# Mutating a minibinder against a bacterial ParB-like nuclease domain-containing protein

Target sequence: MSKKKEGQRKHLEPKWKHAPDEHDFPAARDYLALLMEDTEIDAVVEAMAGAETIYKHAKDILRASTLPELPTSNRHVASDLEKIKSSQPLSPILLIRGELSSGIPLVIADGYHRVCAVYSIDENAEVPCRLVGYRKSSLDMTLS

Starting binder, 73 residues: SEPEREAAALRLQFFRLIALAYADVKYRIAPGNDHEPIAEAHPEAARAFKRWVRREQREFRRELRAILARLDQ

Co-folded model of the target and the binder:
Amino acid sequence: MSKKKEGQRKHLEPKWKHAPDEHDFPAARDYLALLMEDTEIDAVVEAMAGAETIYKHAKDILRASTLPELPTSNRHVASDLEKIKSSQPLSPILLIRGELSSGIPLVIADGYHRVCAVYSIDENAEVPCRLVGYRKSSLDMTLS
Amino acid sequence: SEPEREAAALRLQFFRLIALAYADVKYRIAPGNDHEPIAEAHPEAARAFKRWVRREQREFRRELRAILARLDQ
Repeated sequence: MSKKKEGQRKHLEPKWKHAPDEHDFPAARDYLALLMEDTEIDAVVEAMAGAETIYKHAKDILRASTLPELPTSNRHVASDLEKIKSSQPLSPILLIRGELSSGIPLVIADGYHRVCAVYSIDENAEVPCRLVGYRKSSLDMTLS
Repeated sequence: SEPEREAAALRLQFFRLIALAYADVKYRIAPGNDHEPIAEAHPEAARAFKRWVRREQREFRRELRAILARLDQ
């Protein structure tokens, strides 16, 4: 049954922008303000703006972040699904590298609902991402 | 070591708590737009949420410090 479901979803292929829009970064800042100080937020966002785009499978992003799949009835997930169905491109996902051995997961700074939307279509879908690291001292400030 | 594993588990729990709580706040007060910061659209709710996060951070740090103190024993 899984292969029939996957085959039926091959016609819903997400379109992606090649780079984040300038407007994507305020959402990331809003979330990062919960985790780190303003000077570190500035550094992280600047790094995301200059980072190379890489690809990760939707399932790998959720697993590395340890976050559940939000249901397709979630308004934000549904809105992203509507964009996919109407061939409107989605912005790349903004990620901060974790260190799972220390209990620090992959952080989805922007795009959690987009990952969930894509995952609901095809868990193996490749998702463009900008992946950056923290300064170690900012992690210590949050976690100390 | 066991304290290191406990510390890692606690850190992971904290990051998951914040991420899920933020998604829930956005679900309740900022329908349909991942790109809209809640701090701009709903500043009072954002401030209240940030205060709650600060309280959770203090509790988390207290518990983490207690766990890590056992590494010195």

All structures and binding outcomes here are computed predictions, not measurements.

## Round 1: P31R

Binder loop residue Pro31 grazes target Arg75 and His76. P31R appears to have no effect on predicted binding, so the starting design remains the incumbent. The arginine only brushes target Arg75, apparently adding nothing useful.

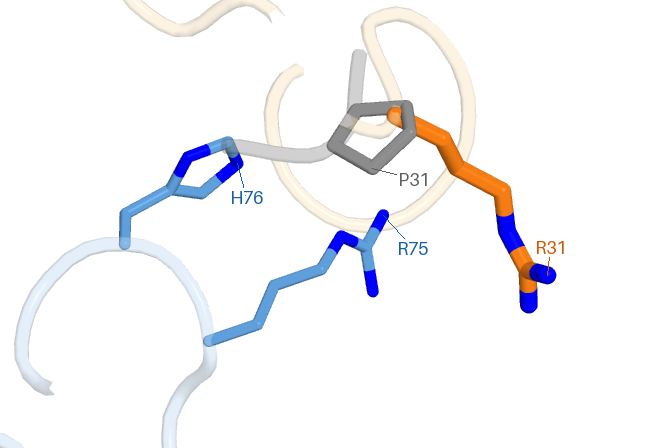
P31R beside target Arg75 and His76, with the old side chain gray, the new one orange and target residues blue. The close-ups each come from a single predicted structure, whose polar contacts are dashed; the discussion ignores those that don't recur across predictions.

## Round 2: A8L

Ala8, in the binder's first helix, rests against target Ser102. Taken on its own, A8L strongly disfavors binding in the model and is dropped. The leucine finds no stable contact, the pose shifts, and binder Leu12 loses its backbone hydrogen bond to target Gly103. Leucine is probably too bulky for this close approach.

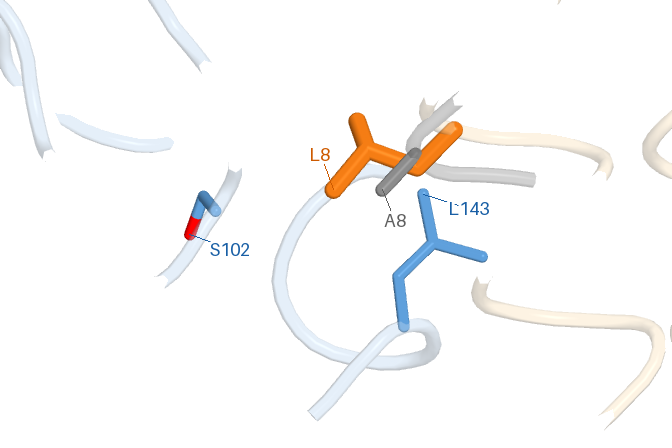
A8L with target Ser102 and Leu143, the old binder superimposed on the new pose.

## Round 3: I18A

Binder Ile18, in helix 1, packs against target Leu34. Compared with the incumbent, the I18A variant is predicted to bind much more weakly. Alanine only skims target Tyr31, Leu34 and Leu35, and seems too short to fill this hydrophobic patch.

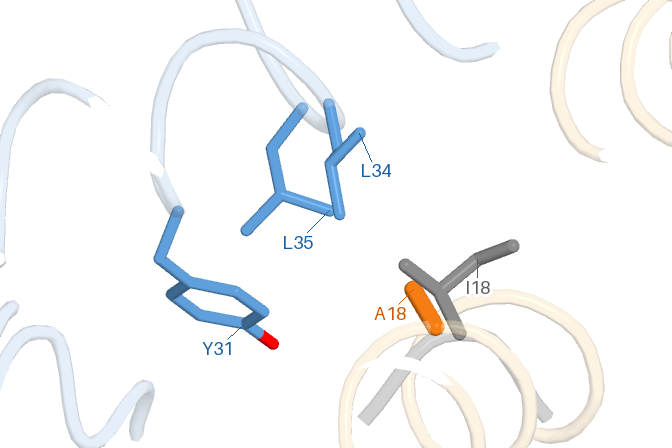
I18A with target Tyr31, Leu34 and Leu35.

## Round 4: F15L/K50R/R61M

Binder Phe15, in helix 1, lies against target Leu35, Ile104, Pro105, Val107 and Leu143. In helix 2, Lys50 grazes target Ala33, while Arg61 hydrogen-bonds to the backbone of target Met141 and Thr142. The F15L/K50R/R61M variant keeps its predicted affinity but is not adopted. Leucine still covers target Ile104 and Pro105, while the other new side chains make only glancing contact. Retaining that hydrophobic contact may be enough.

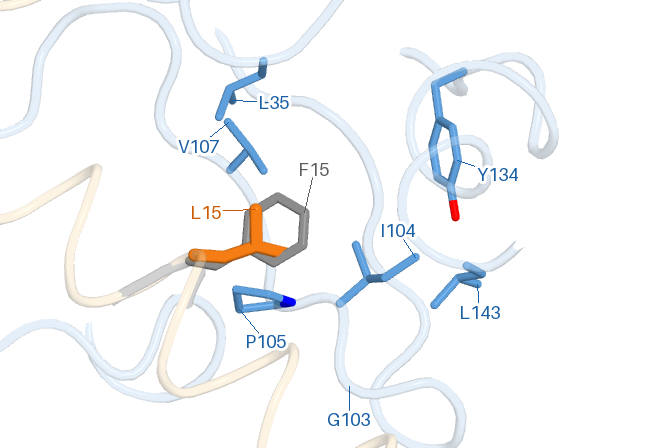
F15L among target Leu35, Ile104, Pro105, Val107 and Leu143.

## Round 5: R11E/F15L/Q57V

Binder Arg11, in helix 1, hydrogen-bonds to the backbone of target Ser102, and Gln57, in helix 2, to that of target Leu34. Phe15 fills the hydrophobic patch around target Ile104. The predicted binding outlook for R11E/F15L/Q57V is strongly negative, with no reliable placement of the binder. F15L was tolerated in round 4, so suspicion falls on the charge reversal or the valine, though neither is isolated.

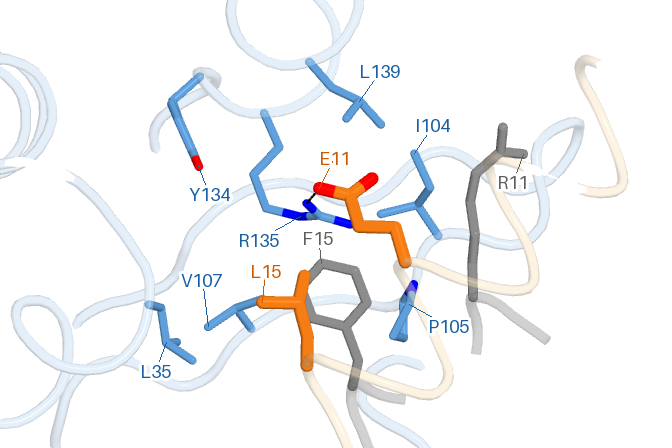
F15L and R11E near target Leu35, Ile104, Pro105 and Val107.

## Round 6: A8L/A23G/D34E

In helix 1, binder Ala8 touches target Ser102 and Ala23 touches target Tyr112. Binder loop residue Asp34 hydrogen-bonds to target His113, close to the like-charged target Asp80. A8L/A23G/D34E appears to impair predicted binding severely, leaving the binding mode uncertain. A8L was damaging alone and could account for this, so the other mutations cannot be judged.

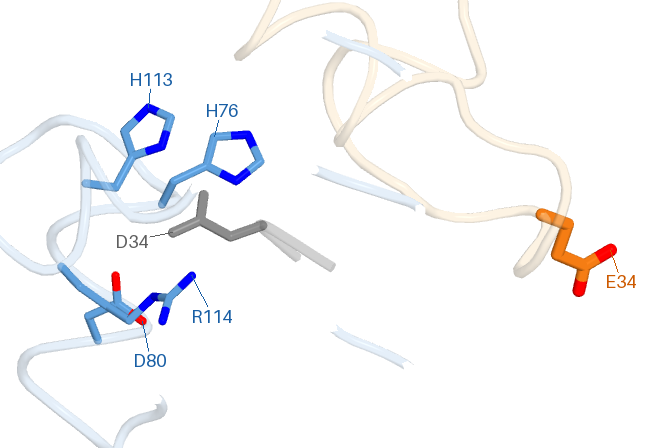
D34E near target His76, Asp80 and His113, the variant superimposed on the earlier pose.

## Round 7: F49Y

Binder Phe49, in helix 2, packs against target Leu34. Taken on its own, F49Y appears to disfavor modelled binding and is set aside. Tyrosine keeps the same contact, so the contacts do not explain the loss. Its hydroxyl may be poorly suited to nonpolar surroundings.

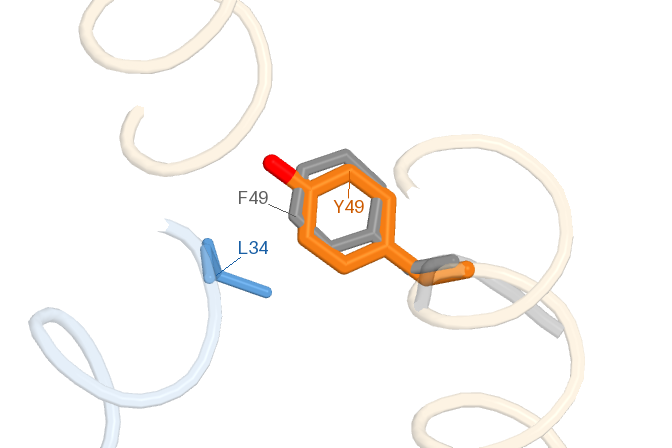
F49Y beside target Leu34.

## Round 8: R11H/F15S/A39N

Binder Arg11 bonds to the backbone of target Ser102, Phe15 covers target Ile104 and Pro105, and the backbone of loop residue Ala39 bonds to target Asp30. Against the incumbent, R11H/F15S/A39N is expected to bind far more weakly, and no convincing complex emerges. A small polar serine in the hydrophobic patch is a plausible cause, but the mutations are not separated.

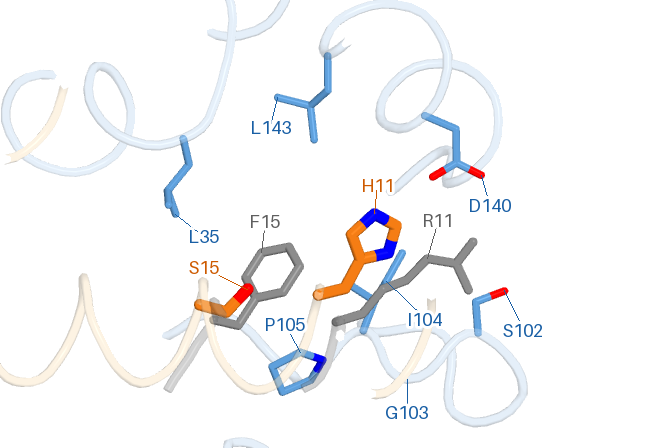
F15S and R11H near target Leu35, Ser102, Ile104, Pro105 and Leu143.

## Round 9: Y27E

Binder Tyr27, late in helix 1, packs against target Asn74 and hydrogen-bonds through its backbone to target Arg75. The Y27E variant gains predicted affinity and becomes the incumbent. Glutamate hydrogen-bonds to target Asn74 and the backbone of target Arg75, and packs against both. A carboxylate likely suits this polar, positively charged site better than an aromatic ring. Elsewhere, binder Pro31 settles against target Arg75, and binder Arg65 bonds to the backbone of target Ser144.

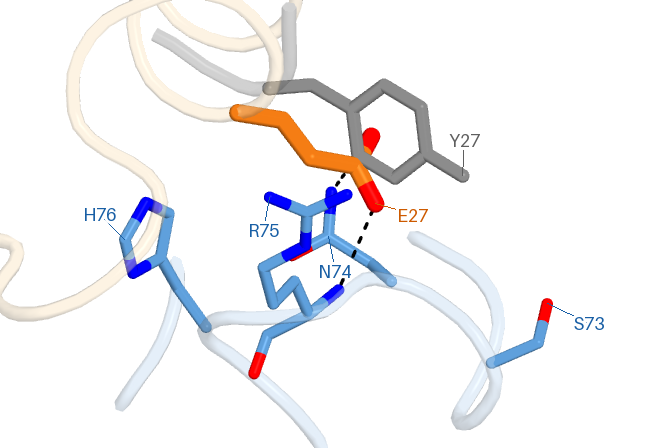
Y27E with target Ser73, Asn74, Arg75 and His76.

## Round 10: I18P/A39Y/L64F

In the new incumbent, binder Ile18 packs against target Leu34, Ala39 grazes target Asp30, and Leu64, in helix 2, brushes target Leu143 and Ser144. The modelled binding outlook for I18P/A39Y/L64F is strongly negative. All the new side chains pack against the target, but binder Phe15 loses target Leu143 and binder Leu20 loses target Tyr112. Proline may distort helix 1, although it is not tested alone.

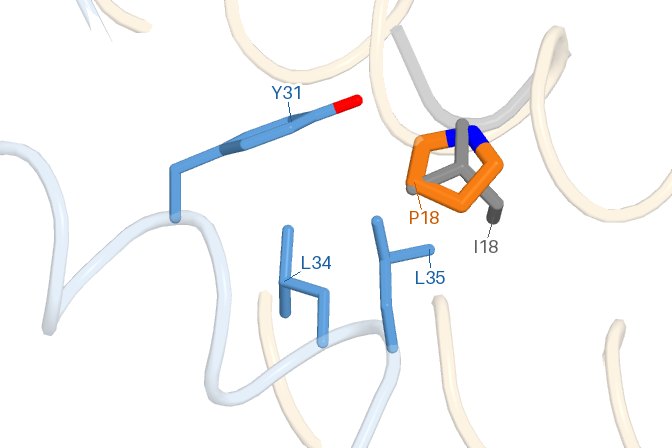
I18P with target Tyr31, Leu34 and Leu35.

## Round 11: N33D

Binder loop residue Asn33 makes slight contact with target His76. N33D appears to leave predicted binding unchanged, and the incumbent stays. Aspartate forms a salt bridge with target Lys83, but the cost of shedding water may cancel its benefit.

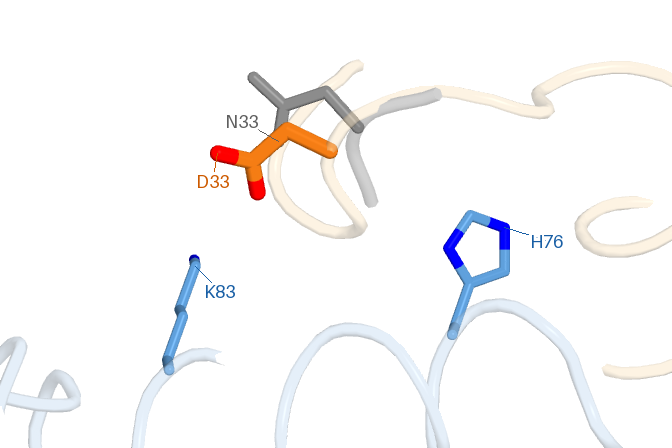
N33D with target His76 and Lys83.

## Round 12: F14G/P31L/D34Y

Binder Phe14, in helix 1, packs against target Leu143. In the binder's loop, Pro31 rests on target Arg75, and Asp34 touches target His76 and bonds to target His113. Taken together, F14G/P31L/D34Y strongly disfavors predicted binding, and the model cannot place the binder with confidence. Glycine could loosen the helix and tyrosine could crowd the histidines, but the cause is unresolved.

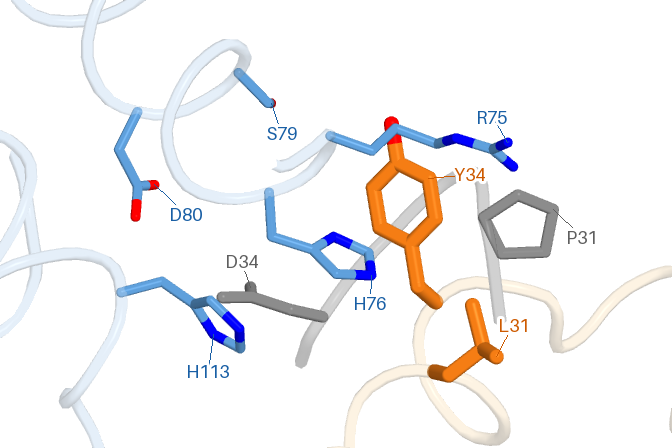
D34Y and P31L near target Arg75, His76, Asp80 and His113, the variant superimposed on the earlier pose.

## Round 13: A8V/A19S/I38K

Binder Ala8 skims target Ser101 through Gly103, Ala19 in helix 1 packs against target Leu67, and the backbone of loop residue Ile38 bonds to target Asp30. Relative to the incumbent, A8V/A19S/I38K is predicted to bind much more weakly. Valine packs against target Ser102 and Gly103, and serine bonds to target Tyr31. However, both Lys38 and Tyr22 of the binder now lack their hydrogen bonds to target Asp30. That loss may outweigh the gains, though no single mutation can be blamed.

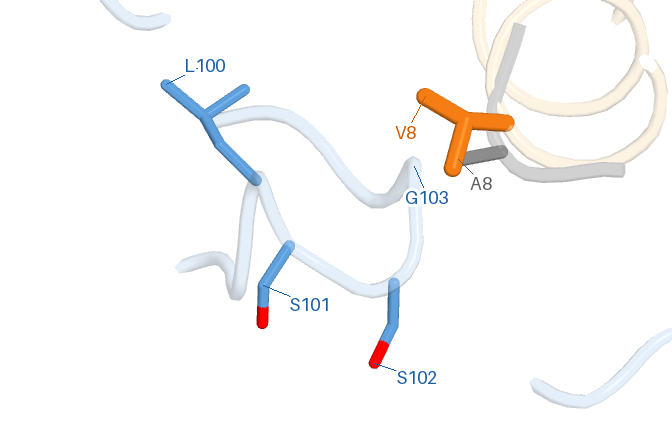
A8V with target Leu100, Ser101, Ser102 and Gly103.

## Round 14: R11I

Binder Arg11 bonds to the backbone of target Ser102 and packs against target Gly103. The R11I variant keeps its predicted affinity without displacing the incumbent. Isoleucine packs against target Gly103 and Ile104, which may compensate for the missing hydrogen bond.

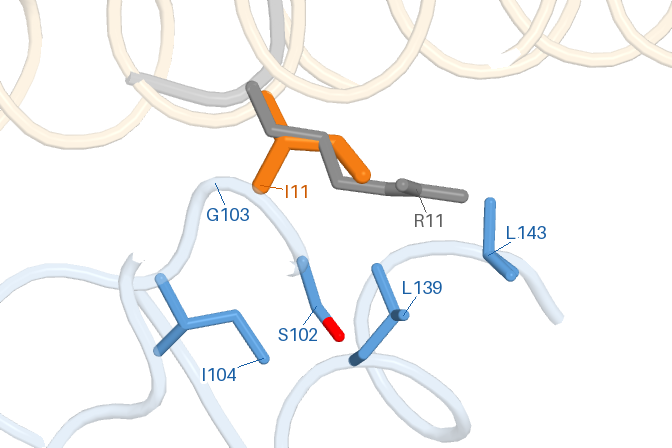
R11I near target Ser102, Gly103, Ile104 and Leu143.

## Round 15: F14L

Binder Phe14 leans on target Leu143. The predicted binding outlook for F14L is neutral, and it is not carried forward. Leucine holds no lasting contact, while binder Arg11 picks up target Leu143. The aromatic ring seems dispensable.

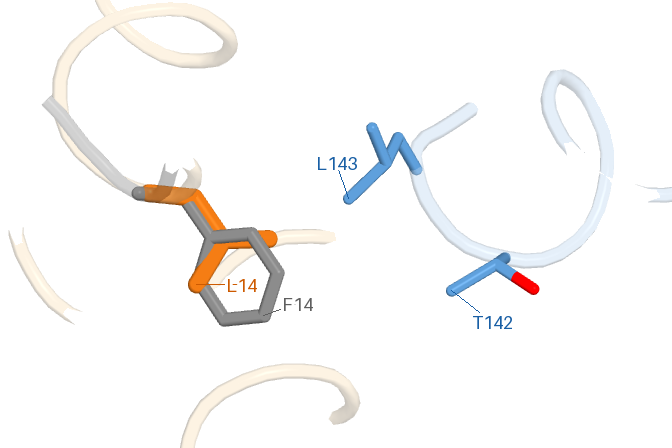
F14L beside target Thr142 and Leu143.

## Round 16: I18V

Binder Ile18 sits against target Leu34. I18V appears to have no effect on modelled binding, so isoleucine stays. Valine preserves the packing that alanine lost in round 3, suggesting that a branched hydrophobic side chain of this size suffices.

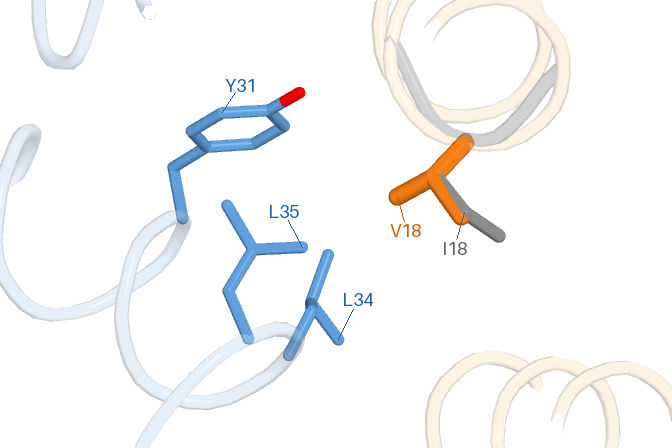
I18V with target Tyr31, Leu34 and Leu35.

## Round 17: I38L/A39S/E59R

The backbone of binder Ile38 bonds to target Asp30, which Ala39 only grazes. Binder Glu59, in helix 2, has no persistent target contact. Taken together, I38L/A39S/E59R appears to favor predicted binding and becomes the incumbent. Leucine keeps the backbone bond, serine bonds to target Asp30 through both backbone and hydroxyl, and arginine makes no stable contact. Better anchoring of the carboxylate is a plausible explanation, but no variant isolates the serine.

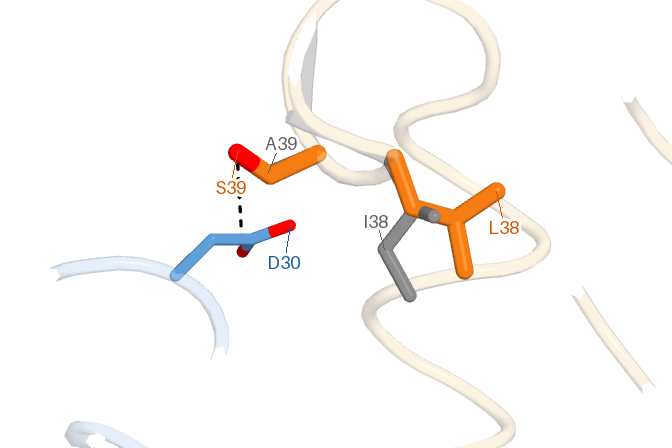
I38L and A39S with target Asp30.

## The best design

The best design carries Y27E/I38L/A39S/E59R. It is predicted to bind better than the start, with a confidently modelled interface.

Final sequence: SEPEREAAALRLQFFRLIALAYADVKERIAPGNDHEPLSEAHPEAARAFKRWVRREQRRFRRELRAILARLDQ

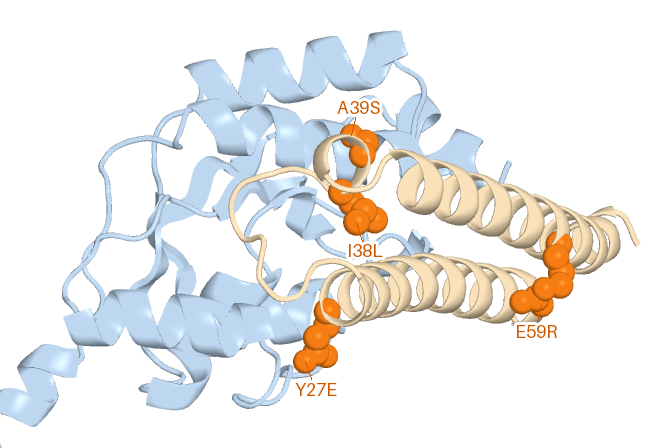
The final complex, with the target pale blue, the binder pale orange and side chains that differ from the start as orange spheres.

## What this target wants

The predictions favor hydrophobic packing flanked by hydrogen bonds. Binder Phe15 covers target Leu35, Ile104 and Pro105, with leucine tolerated in one combination. Target Leu34 is enclosed by binder Ile18, Tyr22, Phe49 and Val53. Position 18 accepts isoleucine or valine, and position 49 prefers phenylalanine to tyrosine. A small residue at binder position 8 seems to preserve the close approach to target Ser102 and Gly103.

At the polar sites, the predictions favor glutamate at binder position 27, facing target Asn74 and Arg75. They also appear to favor hydrogen-bond donors around target Asp30, supplied by binder Tyr22, the Leu38 backbone and Ser39. Binder positions 11, 14, 31 and 33 each tolerate a substitution without predicted gain.

The clearest changes to avoid are leucine at binder position 8, alanine at 18 and tyrosine at 49. Proline or glycine within helix 1 and a polar residue at 15 are also suspect, though they are tested only in combinations.